# Side-chain swaps in a minibinder against hydroxymyristoyl-ACP dehydratase

The target was hydroxymyristoyl-ACP dehydratase from Aeromonadaceae.

Target sequence: MDSSLLPALLARQATSDCVQLLLHLNADLPWFAGHFPGAPLLPGVAQLQLAIHFARAENLLAGEFQGMDQLKFQHPLRPDDRCWLVLCAHGYGQLRFEYRLGSAEDIEALPIASSGRVKLS

Starting binder sequence: MIEFKNFSDEMRKVKYIIYRKKTGEDITEKEFYEKAEKKYHELAPYFAGIGDDELDVSLSEIN

All structures and effects on binding described here were computed predictions, and none was measured.

## Step 1: lysine in place of Glu10

Lysine in place of the binder's Glu10 was predicted to diminish binding. From the first helix, the glutamate had formed a salt bridge with target Arg56 and rested against Phe65. The variant could not be placed reliably on the target, perhaps because lysine brought a positive charge up to the arginine. The starting design remained the parent sequence.

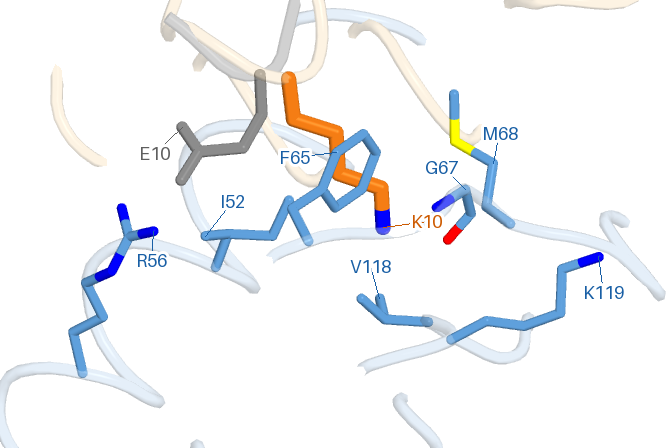
Lysine in place of Glu10, laid onto the earlier pose near target Ile52, Arg56 and Phe65, with the old side chain gray, the new one orange and target residues blue. Only one of the repeated predictions is pictured each time, with dashes for its possible hydrogen bonds; the description keeps to bonds found in a majority of the models.

## Step 2: asparagine in place of Asp56

With asparagine in place of Asp56, in the binder's strand, the predicted effect was positive. Both residues lay against target Asp69, but asparagine also hydrogen-bonded to the backbone of Gln70 and Leu71. The amide probably helped by supplying a hydrogen-bond donor and removing a negative charge beside another. The pose shifted, bringing binder Met11 onto target Val45 and binder Leu55 onto target Phe73. Asn56 was carried forward.

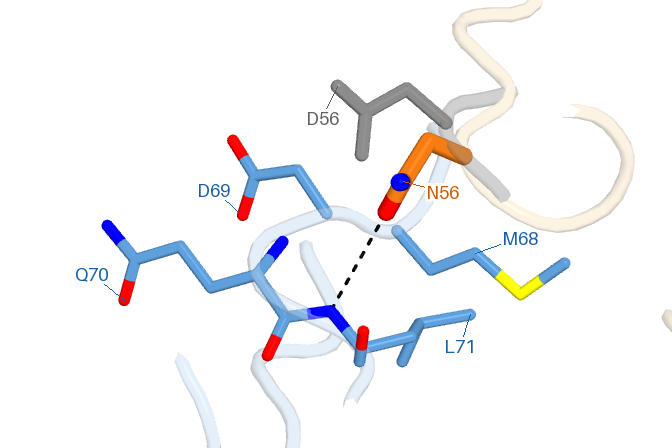
Asparagine in place of Asp56, with target Asp69, Gln70 and Leu71.

## Step 3: threonine in place of Glu10

Threonine in place of Glu10 left predicted binding about unchanged. It still touched target Phe65 but gave up Ile52 and the salt bridge to Arg56, while a shift in pose traded contacts elsewhere. The bridge thus appeared dispensable, suggesting that lysine had suffered from its own charge or length. The parent sequence kept Glu10.

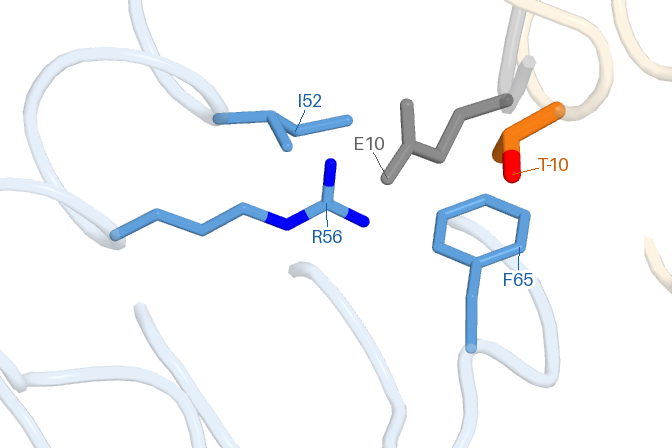
Threonine in place of Glu10, with target Ile52, Arg56 and Phe65.

## Step 4: glutamine in place of Asn56

The predicted effect of glutamine in place of Asn56 was neutral. The longer amide preserved the contact with target Asp69 and the hydrogen bonding to the Gln70 and Leu71 backbone, and also leaned on Leu71. The amide group seemed to matter more than its reach. Asn56 stayed.

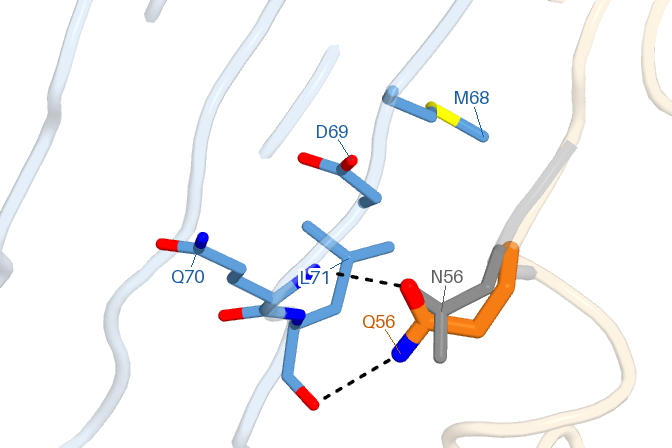
Glutamine in place of Asn56, with target Asp69, Gln70 and Leu71.

## Step 5: alanine in place of Ser58

Alanine in place of Ser58 was predicted to boost binding greatly. This strand serine had only grazed target Gln66 and Gly67, and alanine had no lasting contact. Elsewhere, binder Asp52 reached target Lys72 and binder Leu59 reached target Met68 and Leu71, while the first helix lost some packing. These exchanges did not readily explain so large a gain. Ala58 entered the parent sequence.

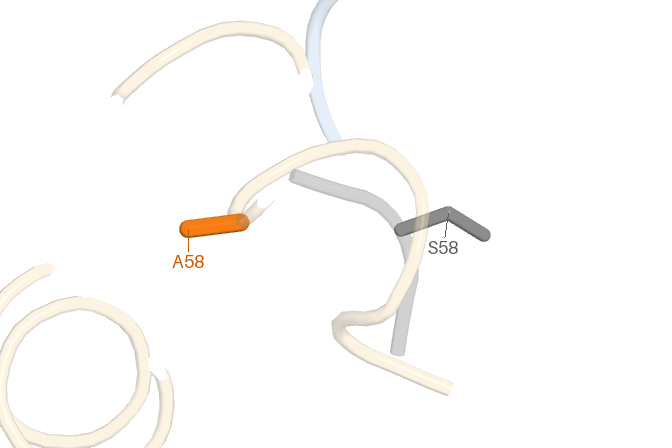
Alanine in place of Ser58, with the old binder laid onto the new pose and no target residue near enough to draw.

## Step 6: proline in place of Met1

Proline in place of Met1 made little difference to predicted binding. Methionine had made no stable contact, and proline merely brushed target Ala33, as might be expected of a terminus at the edge of the interface. The swap was not retained.

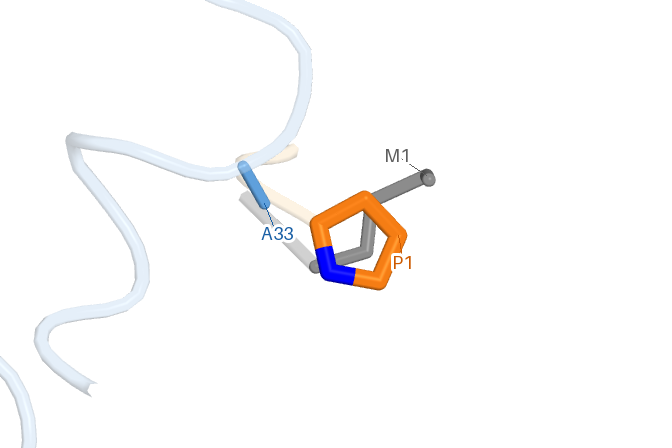
Proline in place of Met1, with target Ala33.

## Step 7: proline in place of Met1, aspartate in place of Asn6, methionine in place of Lys15

Together, proline in place of Met1, aspartate in place of Asn6 and methionine in place of Lys15 had a positive predicted effect. Pro1 stayed clear of the target. In the opening loop, Asp6 kept the backbone hydrogen bond to target Gln49 but lost the packing on Leu5. In the first helix, Met15 settled against target Val45, which lysine had scarcely reached, a plausible match of nonpolar side chains.

The pose also moved, adding a hydrogen bond from binder Ser8 to target Gln49 and packing of binder Ile2 on target His35, at the cost of some other contacts. Proline alone had been neutral, but the gain could not be assigned to any one swap. All three were carried forward.

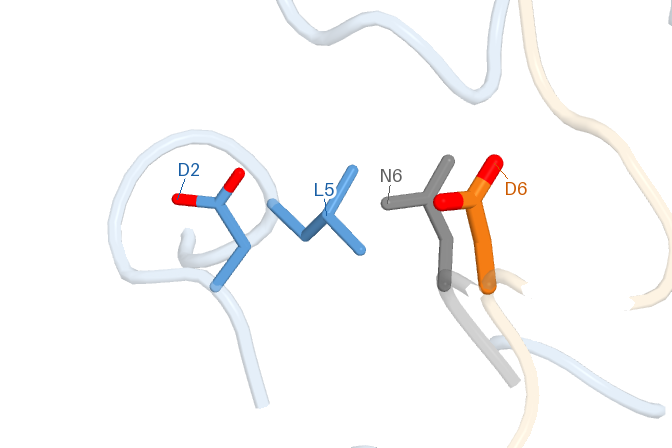
Aspartate in place of Asn6, with target Asp2 and Leu5.

## Step 8: alanine in place of Gly51

For alanine in place of Gly51, the predicted effect was negligible. Either residue at this loop position only skimmed target Phe73, so the extra methyl group apparently found little to do. The parent sequence was unchanged.

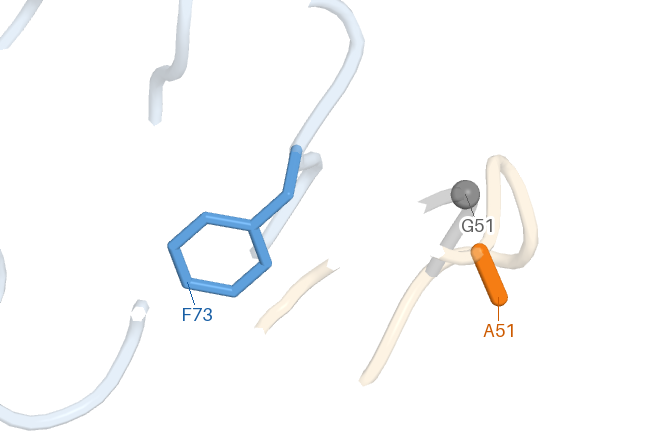
Alanine in place of Gly51, with target Phe73.

## Step 9: alanine in place of Phe7, threonine in place of Phe47, phenylalanine in place of Ile50

Alanine in place of Phe7, threonine in place of Phe47 and phenylalanine in place of Ile50 were jointly predicted to diminish binding sharply. Phe7 had covered target Trp31 and Val45. Phe47, in the third helix, had lain on Val45 and made backbone hydrogen bonds with Gly44 and Val45, while Ile50, in the following loop, had touched target Leu41.

The variant had no dependable pose. Removing two aromatic rings may have stripped the nonpolar patch around Val45, and the new ring may have crowded its site, but these possibilities were not separated. All three swaps were discarded.

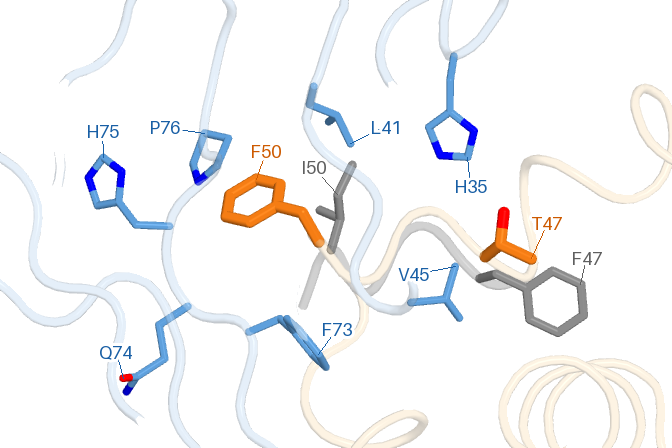
Threonine in place of Phe47 and phenylalanine in place of Ile50, with target His35, Leu41, Val45 and Phe73.

## Step 10: isoleucine in place of Met11, serine in place of Ala58

Isoleucine in place of Met11, combined with serine in place of Ala58, was predicted to boost binding. Ile11, in the first helix, held on to target Leu48 and Gln49 but no longer reached Val45. Ser58 grazed target Lys119 as well as Gln66, and binder Ile50 gained packing on target His75 and Pro76.

A less flexible nonpolar residue may have suited position 11, although neither swap was isolated here. The return of serine did show that alanine was not indispensable, despite its earlier gain. Both swaps joined the parent sequence.

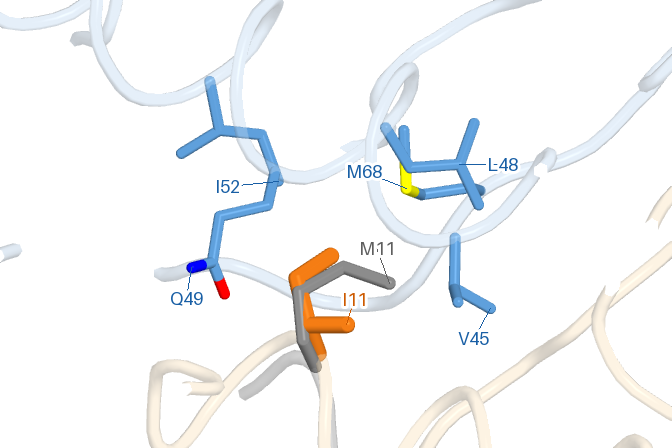
Isoleucine in place of Met11, with target Val45, Leu48 and Gln49.

## Step 11: glutamine in place of Tyr40

With glutamine in place of Tyr40, the predicted effect was strongly negative. From the third helix, tyrosine had both packed against target His35 and hydrogen-bonded to it. Glutamine maintained neither interaction, and binder Ile2 also lost His35, though binder Ala44 gained it. The histidine probably needed the ring surface and long reach of tyrosine. Tyr40 was kept.

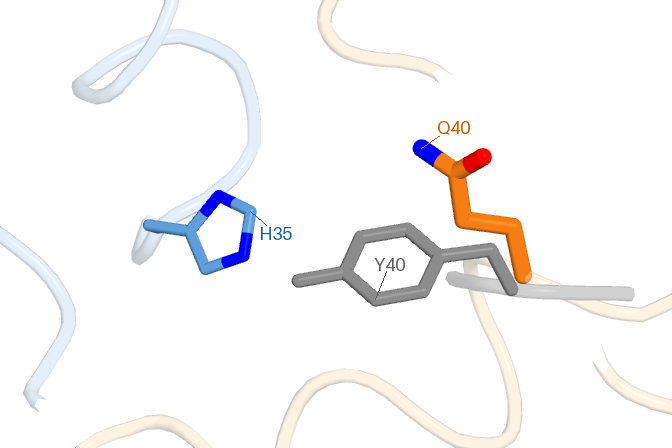
Glutamine in place of Tyr40, with target His35.

## Step 12: leucine in place of Phe7, serine in place of Asp53

Leucine in place of Phe7 and serine in place of Asp53 together were predicted to diminish binding. Leu7 still met target Trp31 and Val45, and loop position 53 remained barely in reach of target Leu71. Binder Ile2 and Tyr40, however, both lost target His35. That indirect loss might account for the decline, though which swap caused it was unclear. Neither was adopted.

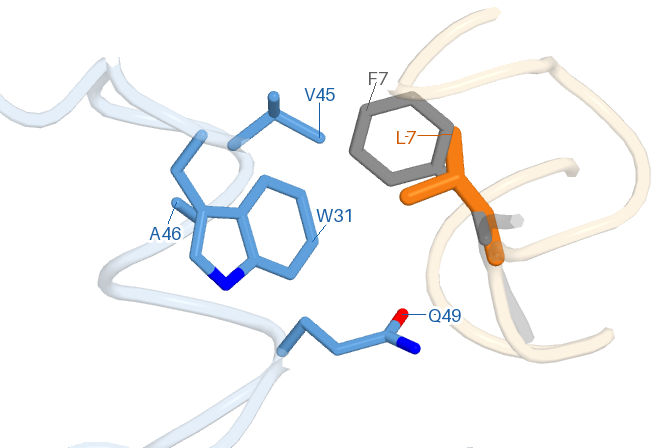
Leucine in place of Phe7, with target Trp31 and Val45.

## Step 13: aspartate in place of Val57

Aspartate in place of Val57 had a large negative predicted effect. Valine had paired its backbone with that of target Met68, whereas aspartate made no persistent contact. Binder Asn56 gained contacts with target Gln70 and Leu71, but binder Ile50 left target Phe73 and His75. Valine favors strands and aspartate generally does not, so the swap may have unsettled the strand pairing. Val57 remained.

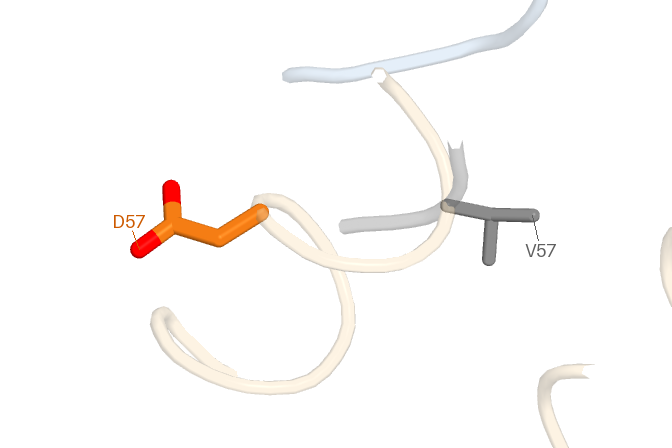
Aspartate in place of Val57, with the old binder laid onto the new pose and no target residue near enough to draw.

## Step 14: arginine in place of Glu10, glutamate in place of Ile11

The pairing of arginine in place of Glu10 with glutamate in place of Ile11 was predicted to diminish binding severely. No credible pose emerged. Arginine replaced the salt-bridge partner of target Arg56 with a like charge, as lysine had, and glutamate put a charge where isoleucine had packed on target Leu48 and Gln49. Either could have been harmful, and both were dropped.

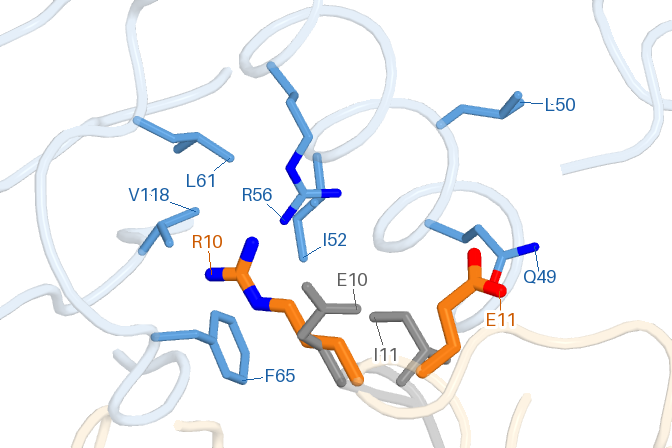
Arginine in place of Glu10 and glutamate in place of Ile11, laid onto the earlier pose near target Gln49, Ile52, Arg56 and Phe65.

## Step 15: leucine in place of Ile11

Predicted binding was essentially the same with leucine in place of Ile11. Leucine retained target Leu48 and Gln49 and added Val45, suggesting that the site accepted aliphatic side chains of differing shape. The parent sequence kept Ile11.

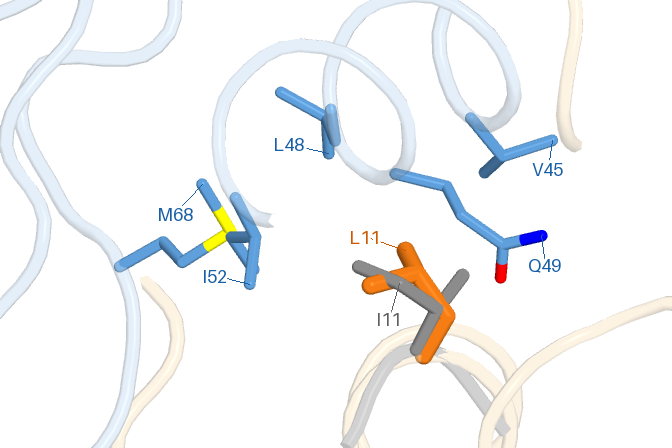
Leucine in place of Ile11, with target Val45, Leu48 and Gln49.

## Step 16: valine in place of Ile2, glycine in place of Asp6

Valine in place of Ile2 and glycine in place of Asp6 had no clear predicted effect as a pair. The shorter Val2 stayed on target Pro30 and Trp31 but lost Leu5 and His35, while binder Pro1 picked up target Ala33. Gly6 preserved the backbone hydrogen bond to target Gln49, which required no side chain. Neither swap was carried forward.

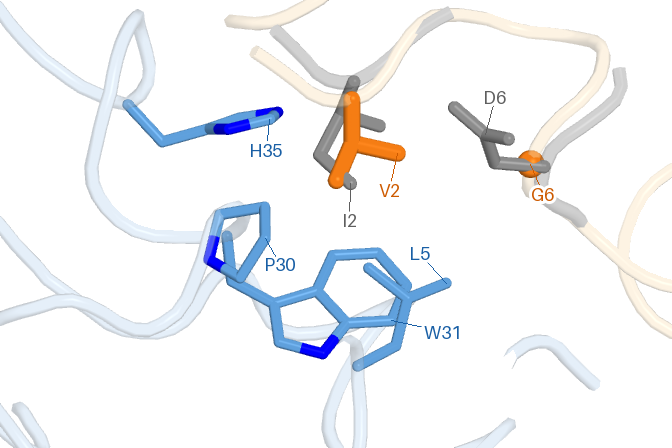
Valine in place of Ile2 and glycine in place of Asp6, with target Leu5, Pro30, Trp31 and His35.

## The resulting design

The best design came from step 10 and differed from the start by Pro1, Asp6, Ile11, Met15 and Asn56. Its interface was confidently modelled, and its predicted binding was far better than that of the starting design.

Final binder sequence: PIEFKDFSDEIRKVMYIIYRKKTGEDITEKEFYEKAEKKYHELAPYFAGIGDDELNVSLSEIN

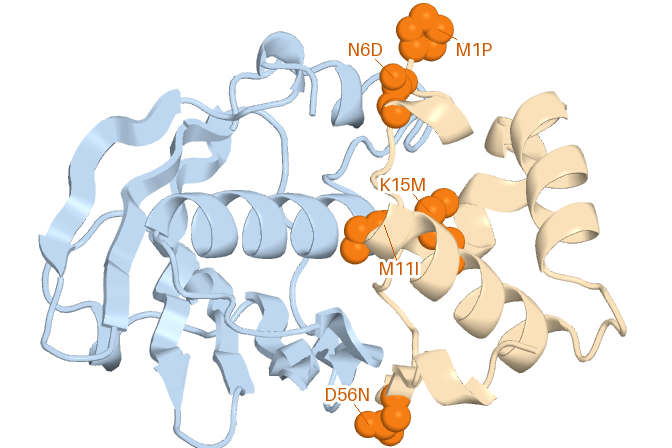
The whole final complex, with the target pale blue, the binder pale orange and the side chains that differ from the start as orange spheres.

## What the predictions favored

Along the target's strand residues, the predictions favored backbone pairing through binder Leu55, Val57 and Leu59, with valine much preferred to aspartate at 57. Beside target Asp69, binder position 56 did better with an amide of either length than with aspartate. At target His35, binder Tyr40 was strongly favored over glutamine.

The surface formed by target Trp31, Val45 and Leu48 was best served by nonpolar binder residues: isoleucine or leucine at 11, methionine at 15 and phenylalanine at 7 and 47, although the evidence for the last three came only from combined swaps. Binder positions 1, 2, 6 and 51 tolerated the substitutions tried, and position 58 showed no consistent preference.

Facing target Arg56, binder position 10 accepted glutamate or threonine. The predictions argued against a positive charge there and, less certainly, against a charge at position 11 or smaller side chains in place of the two phenylalanines.